# Side-chain swaps in an antibody against a ubiquitin-like protease domain

The starting design is an antibody Fv modelled against a Hyphomicrobiales protein containing a ubiquitin-like protease family domain, where it sits mostly on loops. All structures and binding outcomes here are computed, not measured.

Target: MADARRTDFVFLPLNNAALGEQGTHWSLLFVDLRGSQPLAYHYDSSGGQNSALAQELAAKLGARLRPVLMAQQDNDYDCGVFVLDATRALTARLAEAEPPTGRPLHLDTLVADRQALLDRLSPHIGSGP

Starting design: VH: QVQLQESGPGLVKPSETLSLTCTVSGFSVSRSLLHWVRQAPGKGLEWLGVIQGSGITAYNTPFTSRLTISVDTSKNQFSLKLSSVTAADTAVYYCARTGPQKPEHWGQGTLVTVSS VL: EIVLTQSPDFQSVTPKEKVTITCRASQSVGSLLHWYQQKPDQSPKLLIKHVSKLASGIPSRFSGSGSGTDFTLTINSLEAEDAATYYCQQVYDEVYTFGQGTKLEIK

Folding the sequences together gives this model.
């Protein structure tokens, strides 16, 4: 391997902690750096609640923002599970084959499962921060 | 209880716009992925498109120039408009809701006939 | 467009026997394939999500297997109520597609 490798894809979790809110909302920005202008795909399991934050970060990265279809959460507290399972799903898709540049990877059939996540973590680490 | 119900005219003339509404109860359209699927008489299922409650859409390729799916959160409804219809658009039209944490639900379907 | 081809188109089957329906995709869809059942004059019903995960309320006699381009729906010990048309659906691509359907009738 003689050539320097560039990073092709970046995963950026976004948090919208704002003054006065009782909870935080996490979403995922998946940045494809392969093209002449980066594309930032925004995955938000709560209806685009983080859209303004995503646009601001995409602009700082020189990336064009693309909101993308994603499974929608039924409650107000599972957004972190959706981000982690989205990251797993996107990583698995990339390991299988790289998508054509500009082709969004929809996650509208994502299975976001808090118990399955907990089960994967239990043998290695006790629960905690 | 979750229910979806399609409504709209059962007969549409060629070249006009087919317009259907799906009325949803038992969940919020704003927390949903909402689909339109159709089935011509005696034929298989054809996926038309999907809308996320925030307004993000994806459409089946042959329909991108004729199809609009939209959501009305104040009425808990979403809708389909298909322009420039022909007899080939005669079908039963279904609305459906998918999501990771609840069972998938379908409306009962409504037949739309395109005829002079 | 990803084309899904089912086999057979039609099968007349005996109760209590095992039934196998296949679905072949024109390109890899990984594990992003669903199975639906549609009885006459009814809406489709999801049977299996992501190849092998039974939907809520679906009897355990239904199972799915496969990956990539080749997928199978199996009904172990067929019941009379299983007479229906069965569809595979890929949800891998931006545009979803269904197979052409497999109709099962009871002998």
């Amino acid at each position: 391997m003689a050539d320097a490798r560039r990073t092709d894809f970046v995963f950026l979790p976004l948090n919208n902690a704002a003054l006065g809110e009782q909870g935080t909302h996490w979403s995922l920005l998946f940045v494809d750096l392969r093209g002449s202008q980066p594309l930032a795909y925004h995955y938000d399991s709560s209806g685009g609640q983080n859209s303004a934050l995503a646009q601001e970060l995409a602009a700082k990265l020189g990336a064009r923002l693309r909101p993308v279809l994603m499974a929608q959460q039924d409650n107000d507290y599972d957004c972190g599970v959706f981000v982690l399972d989205a990251t797993r799903a996107l990583t698995a898709r990339l390991a299988e084959a790289e998508p054509p540049t500009g082709r969004p990877l929809h996650l509208d059939t994502l299975v976001a499962d808090r118990q399955a996540l907990l089960d994967r973590l239990s043998p290695h680490i006790g629960s905690g921060p | 209880q979750v229910q979806l119900q399609e409504s709209g005219p059962g007969l549409v003339k060629p070249s006009e716009t087919l317009s259907l509404t799906c009325t949803v109860s038992g969940f919020s359209v704003s927390r949903s992925l909402l689909h339109w699927v159709r089935q011509a008489p005696g034929k298989g299922l054809e996926w038309l498109g999907v809308i996320q409650g925030s307004g993000i859409t994806a459409y089946n390729t042959p329909f991108t120039s004729r199809l609009t799916i939209s959501v009305d959160t104040s009425k808990n409804q979403f809708s389909l408009k298909l322009s420039s219809v022909t007899a080939a658009d005669t079908a039963v039209y279904y609305c459906a809701r998918t999501g990771p944490q609840k069972p998938e639900h379908w409306g009962q379907g409504t037949l739309v006939t395109v005829s002079s | 467009e990803i084309v899904l081809t089912q086999s057979p188109d039609f099968q007349s089957v005996t109760p209590k026997e095992k039934v196998t329906i296949t679905c072949r995709a024109s390109q890899s869809v990984g594990s992003l394939l669903h199975w639906y059942q549609q009885k006459p004059d009814q809406s489709p019903k999801l049977l299996i999500k992501h190849v092998s995960k039974l939907a809520s309320g679906i009897p355990s006699r239904f199972s799915g297997s496969g990956s990539g381009t080749d997928f199978t729906l199996t009904i172990n010990s067929l019941e009379a109520e299983d007479a229906a048309t069965y569809y595979c659906q890929q949800v891998y691509d931006e545009v979803y597609t269904f197979g052409q359907g497999t109709k099962l009738e009871i002998k």

Numbering runs sequentially along each chain, not by an antibody scheme.

Heavy R31, R97 and Q101 face an acidic target loop carrying D74, D76 and D78, while heavy CDR2 lies along target P67 to Q72. The light chain meets target R103, H106, D108 and T109. Each variant is compared with the baseline, the best design so far.

## Heavy R31E

Heavy R31, in CDR1, forms a salt bridge with target D76 and a hydrogen bond to the D74 backbone. Swapping it for glutamate is predicted to reduce affinity. E31 only grazes target Q72 and Q73, and its negative charge probably suits this acidic loop poorly.

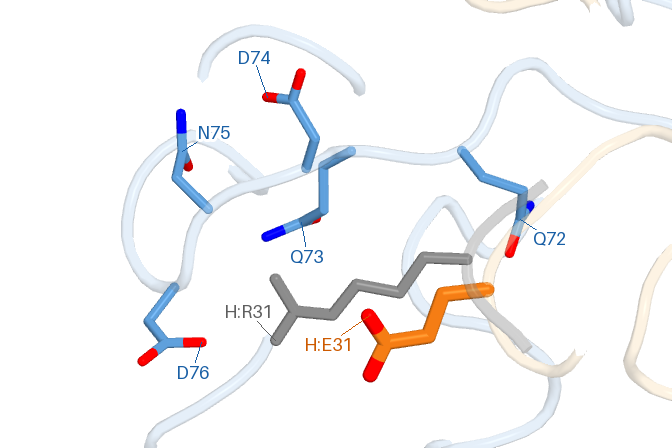
Heavy R31E near target Q72 to D76, with the old side chain gray, the new one orange and target residues blue. In every panel, a dashed line is a polar contact in that particular model; the text goes by what most predictions agree on, which may be fewer bonds.

## Heavy Q52S

Heavy Q52, in CDR2, hydrogen-bonds to the target M70 backbone and rests against Q72. Serine leaves the antibody a weaker predicted binder. S52 merely brushes target L69 and seems too short to reach that backbone.

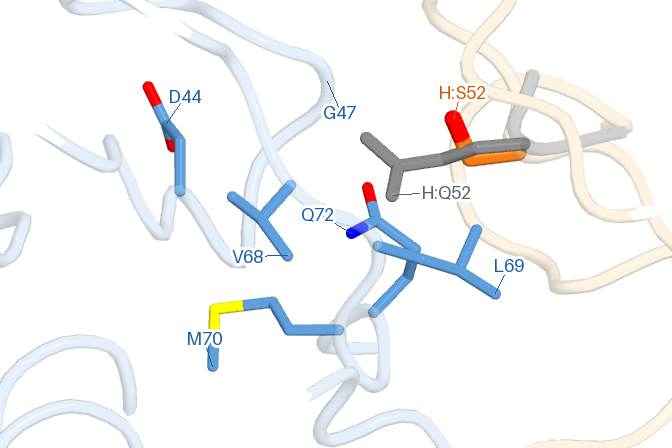
Heavy Q52S with target L69, M70 and Q72.

## Heavy S30R

Heavy S30, in CDR1, lies at the fringe of target Q72. When arginine is introduced, predicted binding improves, and this variant becomes the baseline. R30 only skims target G47 and Q72, but neighboring heavy R31 gains contact with target S46 and moves its backbone hydrogen bond from D74 to N75. That adjustment, or extra positive charge near the acidic loop, may account for the gain.

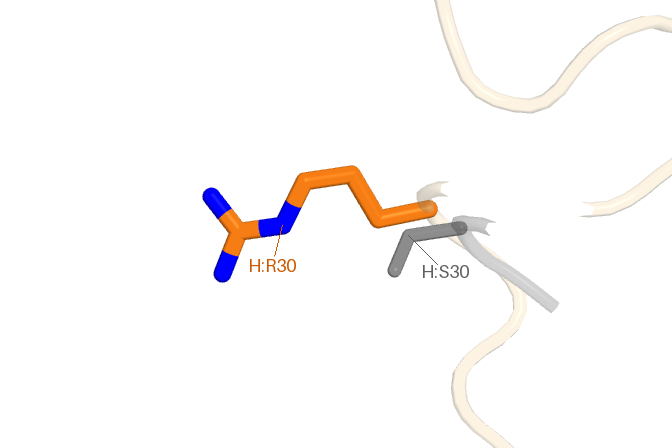
Heavy S30R, with no target residue close enough to draw.

## Heavy R31N

Heavy R31 now engages target S46, the N75 backbone and D76. The swap to asparagine amounts to a predicted setback. N31 keeps only glancing contact with target Q72 and Q73, suggesting that polarity cannot replace arginine's reach and charge.

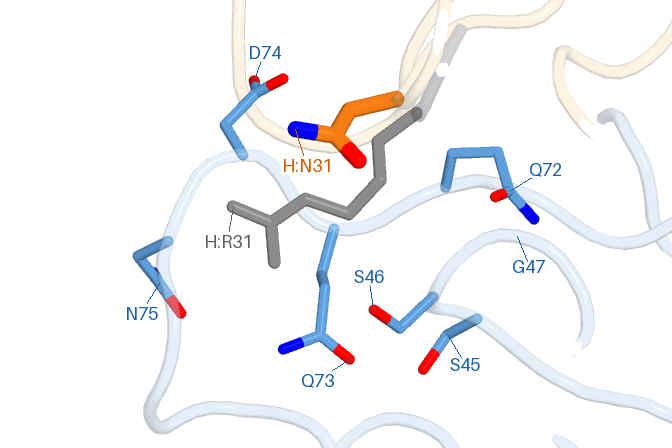
Heavy R31N with target S46 and Q72 to N75.

## Heavy K102T

Heavy K102, in CDR3, leans against target D74. Threonine is computed to be a probably neutral change, so the baseline keeps lysine. T102 touches the same residue, which suggests that this contact does not need a positive charge.

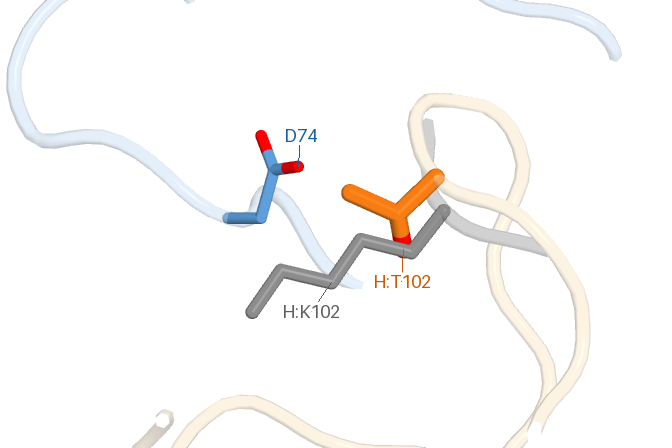
Heavy K102T beside target D74.

## Heavy Q52N + light H34Y

Heavy Q52 contacts target M70 and Q72, whereas light H34, in CDR1, has no consistent target partner. Together, these swaps are predicted to reduce affinity sharply. The complex cannot be modelled reliably, so contacts offer no explanation. A shorter amide or a crowding tyrosine could each contribute.

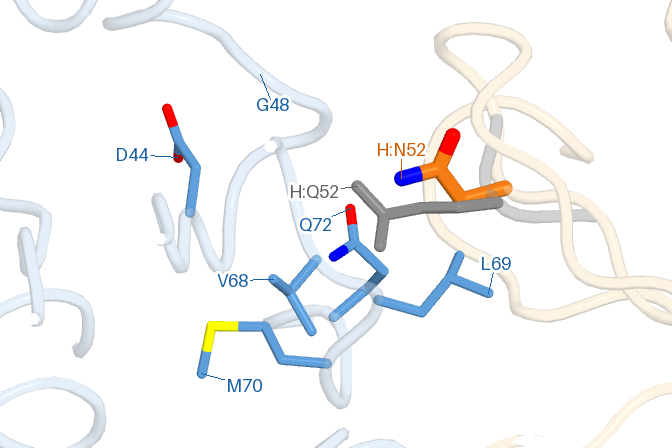
Heavy Q52N with target L69, M70 and Q72.

## Heavy I56V

Heavy I56, in CDR2, lies across target P67, V68 and L69. Valine leaves the antibody about as good a predicted binder and is not carried forward. V56 covers the same patch, and heavy Q52 picks up target L69. Either branched hydrophobic side chain appears sufficient.

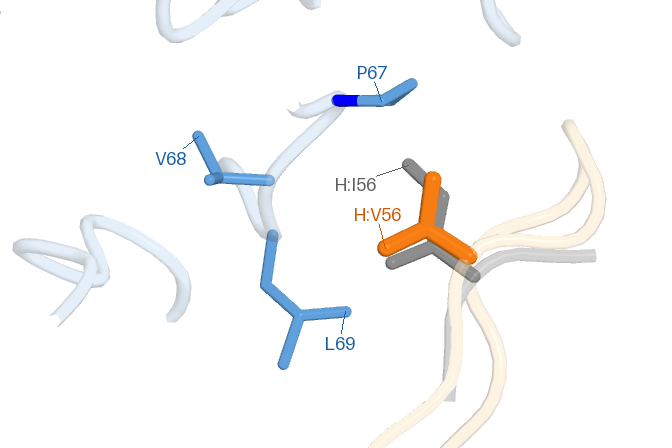
Heavy I56V against target P67, V68 and L69.

## Light Y96Q

Light Y96, in CDR3, presses against target D108 and hydrogen-bonds to it. When glutamine is introduced, predicted binding holds steady, and the baseline stays. Q96 retains the hydrogen bond without the packing, so the aromatic ring seems dispensable.

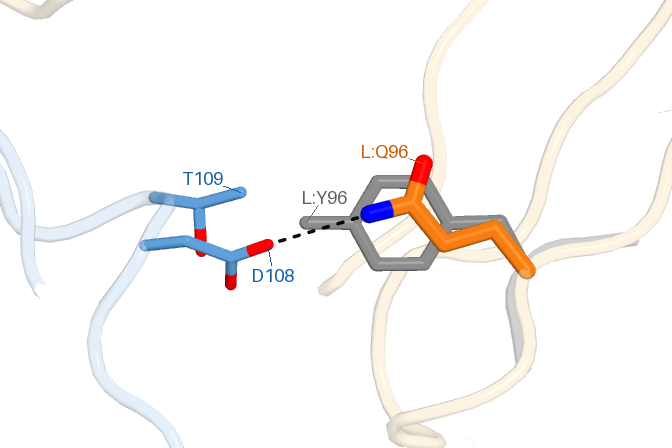
Light Y96Q with target D108 and T109.

## Light Y96K

The same tyrosine, with its hydrogen bond and packing at target D108, now becomes lysine. The result is a predicted improvement and a new baseline. K96 forms a salt bridge with D108. Elsewhere, the backbones of light Y92 and E94 hydrogen-bond to target H106, and heavy P100 reaches target V111. Since uncharged glutamine makes little difference, charge pairing is the likely advantage.

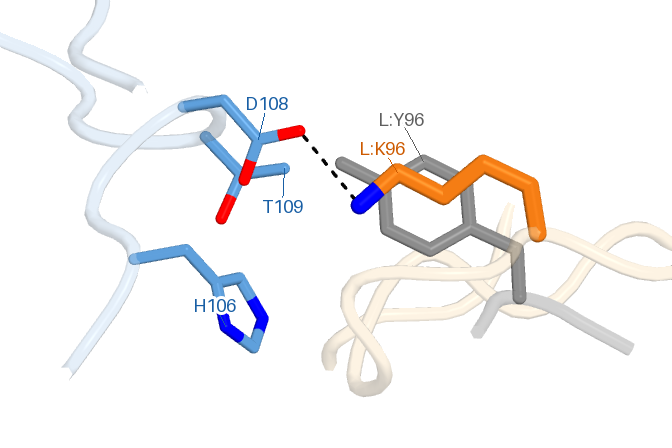
Light Y96K with target H106, D108 and T109.

## Heavy R31T + heavy S54A

Heavy R31 holds target S46, N75 and D76, while heavy S54, in CDR2, sits against target G47. By prediction, the double swap probably makes a worse binder. T31 only brushes target Q72 and Q73, and A54 has no stable contact. Heavy P100 also loses target V111, although heavy Q52 gains target L69 and light D93 pairs with target R103. Losing the D76 salt bridge is a plausible cause, but this variant cannot separate the swaps.

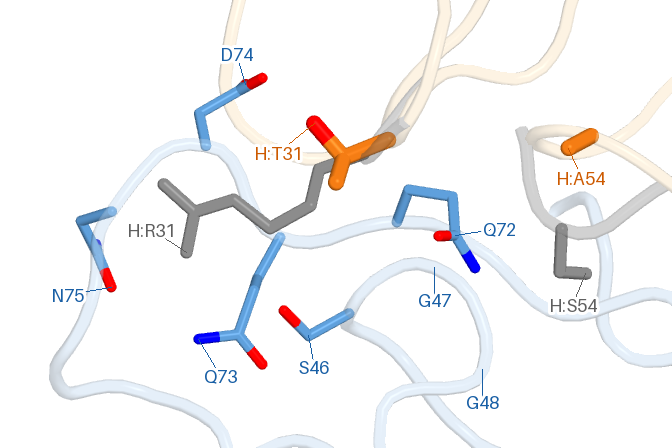
Heavy R31T + heavy S54A with target S46, G47 and Q72 to N75.

## Heavy R30G + light Y92F

In the current baseline, heavy R30 hydrogen-bonds to the target S46 backbone, and the backbone of light Y92, in CDR3, bonds to target H106. The paired swaps are predicted to lower affinity. G30 hardly reaches target G47, F92 has no lasting contact, and heavy R31 slips off target S46. Either lost hydrogen bond could matter.

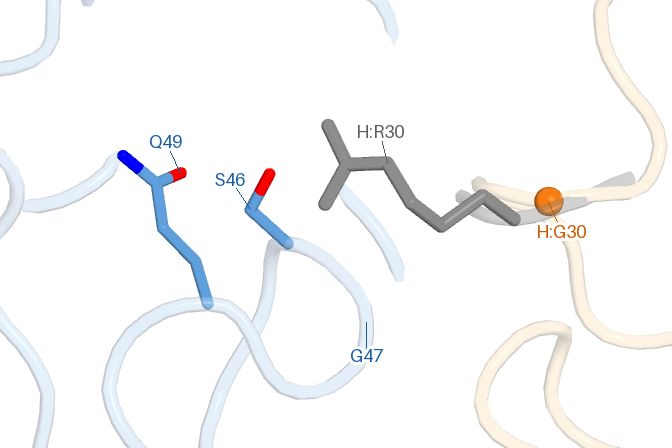
Heavy R30G with target S46, G47 and Q49.

## Heavy R31T

Here threonine alone replaces heavy R31, the partner of target S46, N75 and D76. It leaves the antibody a weaker binder in the prediction. T31 still touches S46 but loses the hydrogen bond and salt bridge, and light Y92 and E94 lose their bonds to target H106. As with glutamate and asparagine, the acidic loop appears to prefer a long, positive side chain.

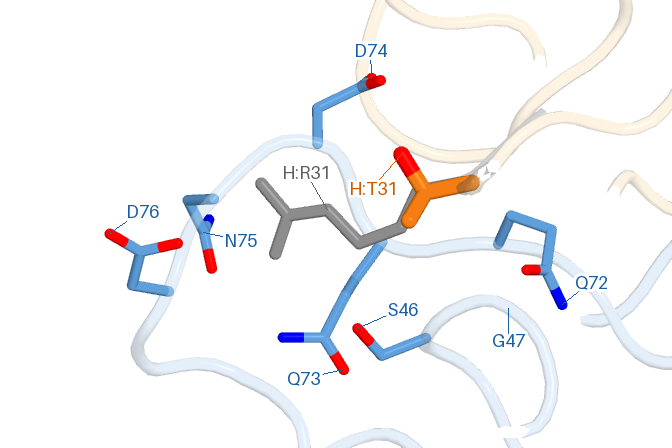
Heavy R31T with target S46, N75 and D76.

## Heavy P100G + light L32E

Heavy P100, in CDR3, nestles against target A71, F82 and V111, while light L32, in CDR1, just reaches target T109. When both swaps are introduced, predicted binding improves, and both enter the baseline. E32 forms a salt bridge with target R103. G100 only skims proline's former partners and their neighbors, and heavy Q101 stops packing against target D74. The new charge pair may outweigh the lost packing, or glycine may relax the loop; neither swap is tested alone.

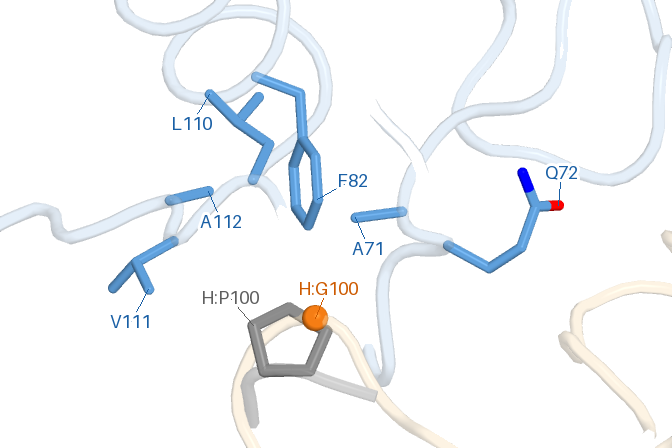
Heavy P100G with target A71, F82 and V111.

## Heavy S54L + light H50L

Heavy S54 touches target G47, and light H50, in CDR2, rests on target T109 and hydrogen-bonds to its backbone. The two leucines add up to a neutral change in predicted binding and are not kept. L54 and L50 only graze target G47 and V111, respectively, while heavy Q52 gains target L69. The contacts do not clearly explain why these losses are tolerated.

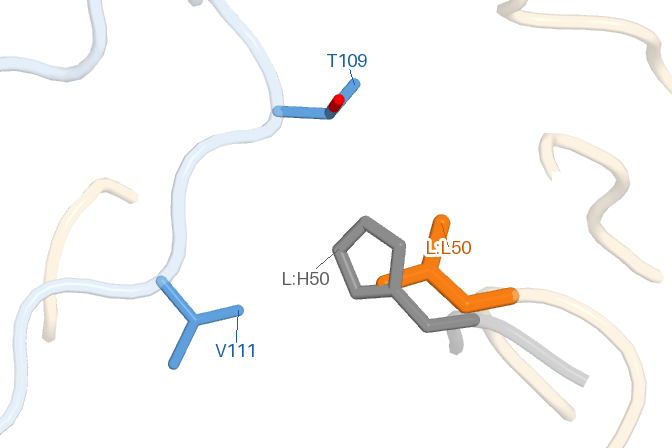
Light H50L with target T109 and V111.

## Heavy S30R + heavy P100G + light L32E + light Y96K

The best design carries these four swaps and is predicted, with a confidently modelled interface, to bind far better than the start.

Final design: VH: QVQLQESGPGLVKPSETLSLTCTVSGFSVRRSLLHWVRQAPGKGLEWLGVIQGSGITAYNTPFTSRLTISVDTSKNQFSLKLSSVTAADTAVYYCARTGGQKPEHWGQGTLVTVSS VL: EIVLTQSPDFQSVTPKEKVTITCRASQSVGSELHWYQQKPDQSPKLLIKHVSKLASGIPSRFSGSGSGTDFTLTINSLEAEDAATYYCQQVYDEVKTFGQGTKLEIK

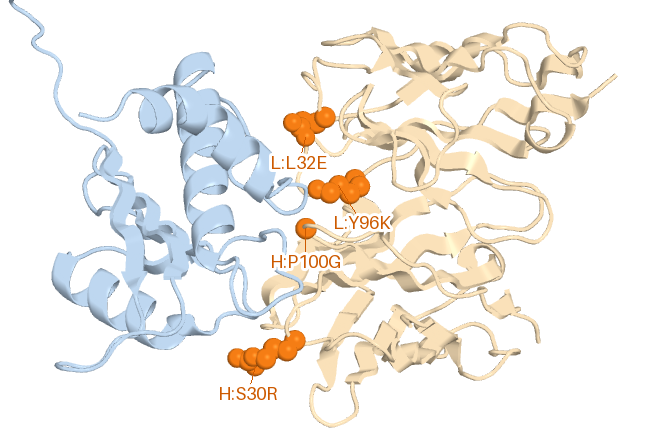
The final complex, with the target pale blue, the binder pale orange and side chains that differ from the start as orange spheres.

## What this target wants

The predictions favor complementary charges. The target's acidic loop takes heavy R31 at D76 and heavy R97 at D74, with heavy R30 nearby and heavy Q101 supplying hydrogen bonds, although R97 and Q101 are never varied. Target D108 favors lysine at light 96. Target R103 pairs with glutamate at light 32, whose predicted benefit is seen only alongside glycine at heavy 100.

Along target P67 to Q72, the predictions favor glutamine at heavy 52, long enough to reach the backbone, and a branched hydrophobic residue at heavy 56. They disfavor shorter neutral or acidic residues at heavy 31, heavy R30G combined with light Y92F, and a shortened heavy 52, especially asparagine combined with light H34Y.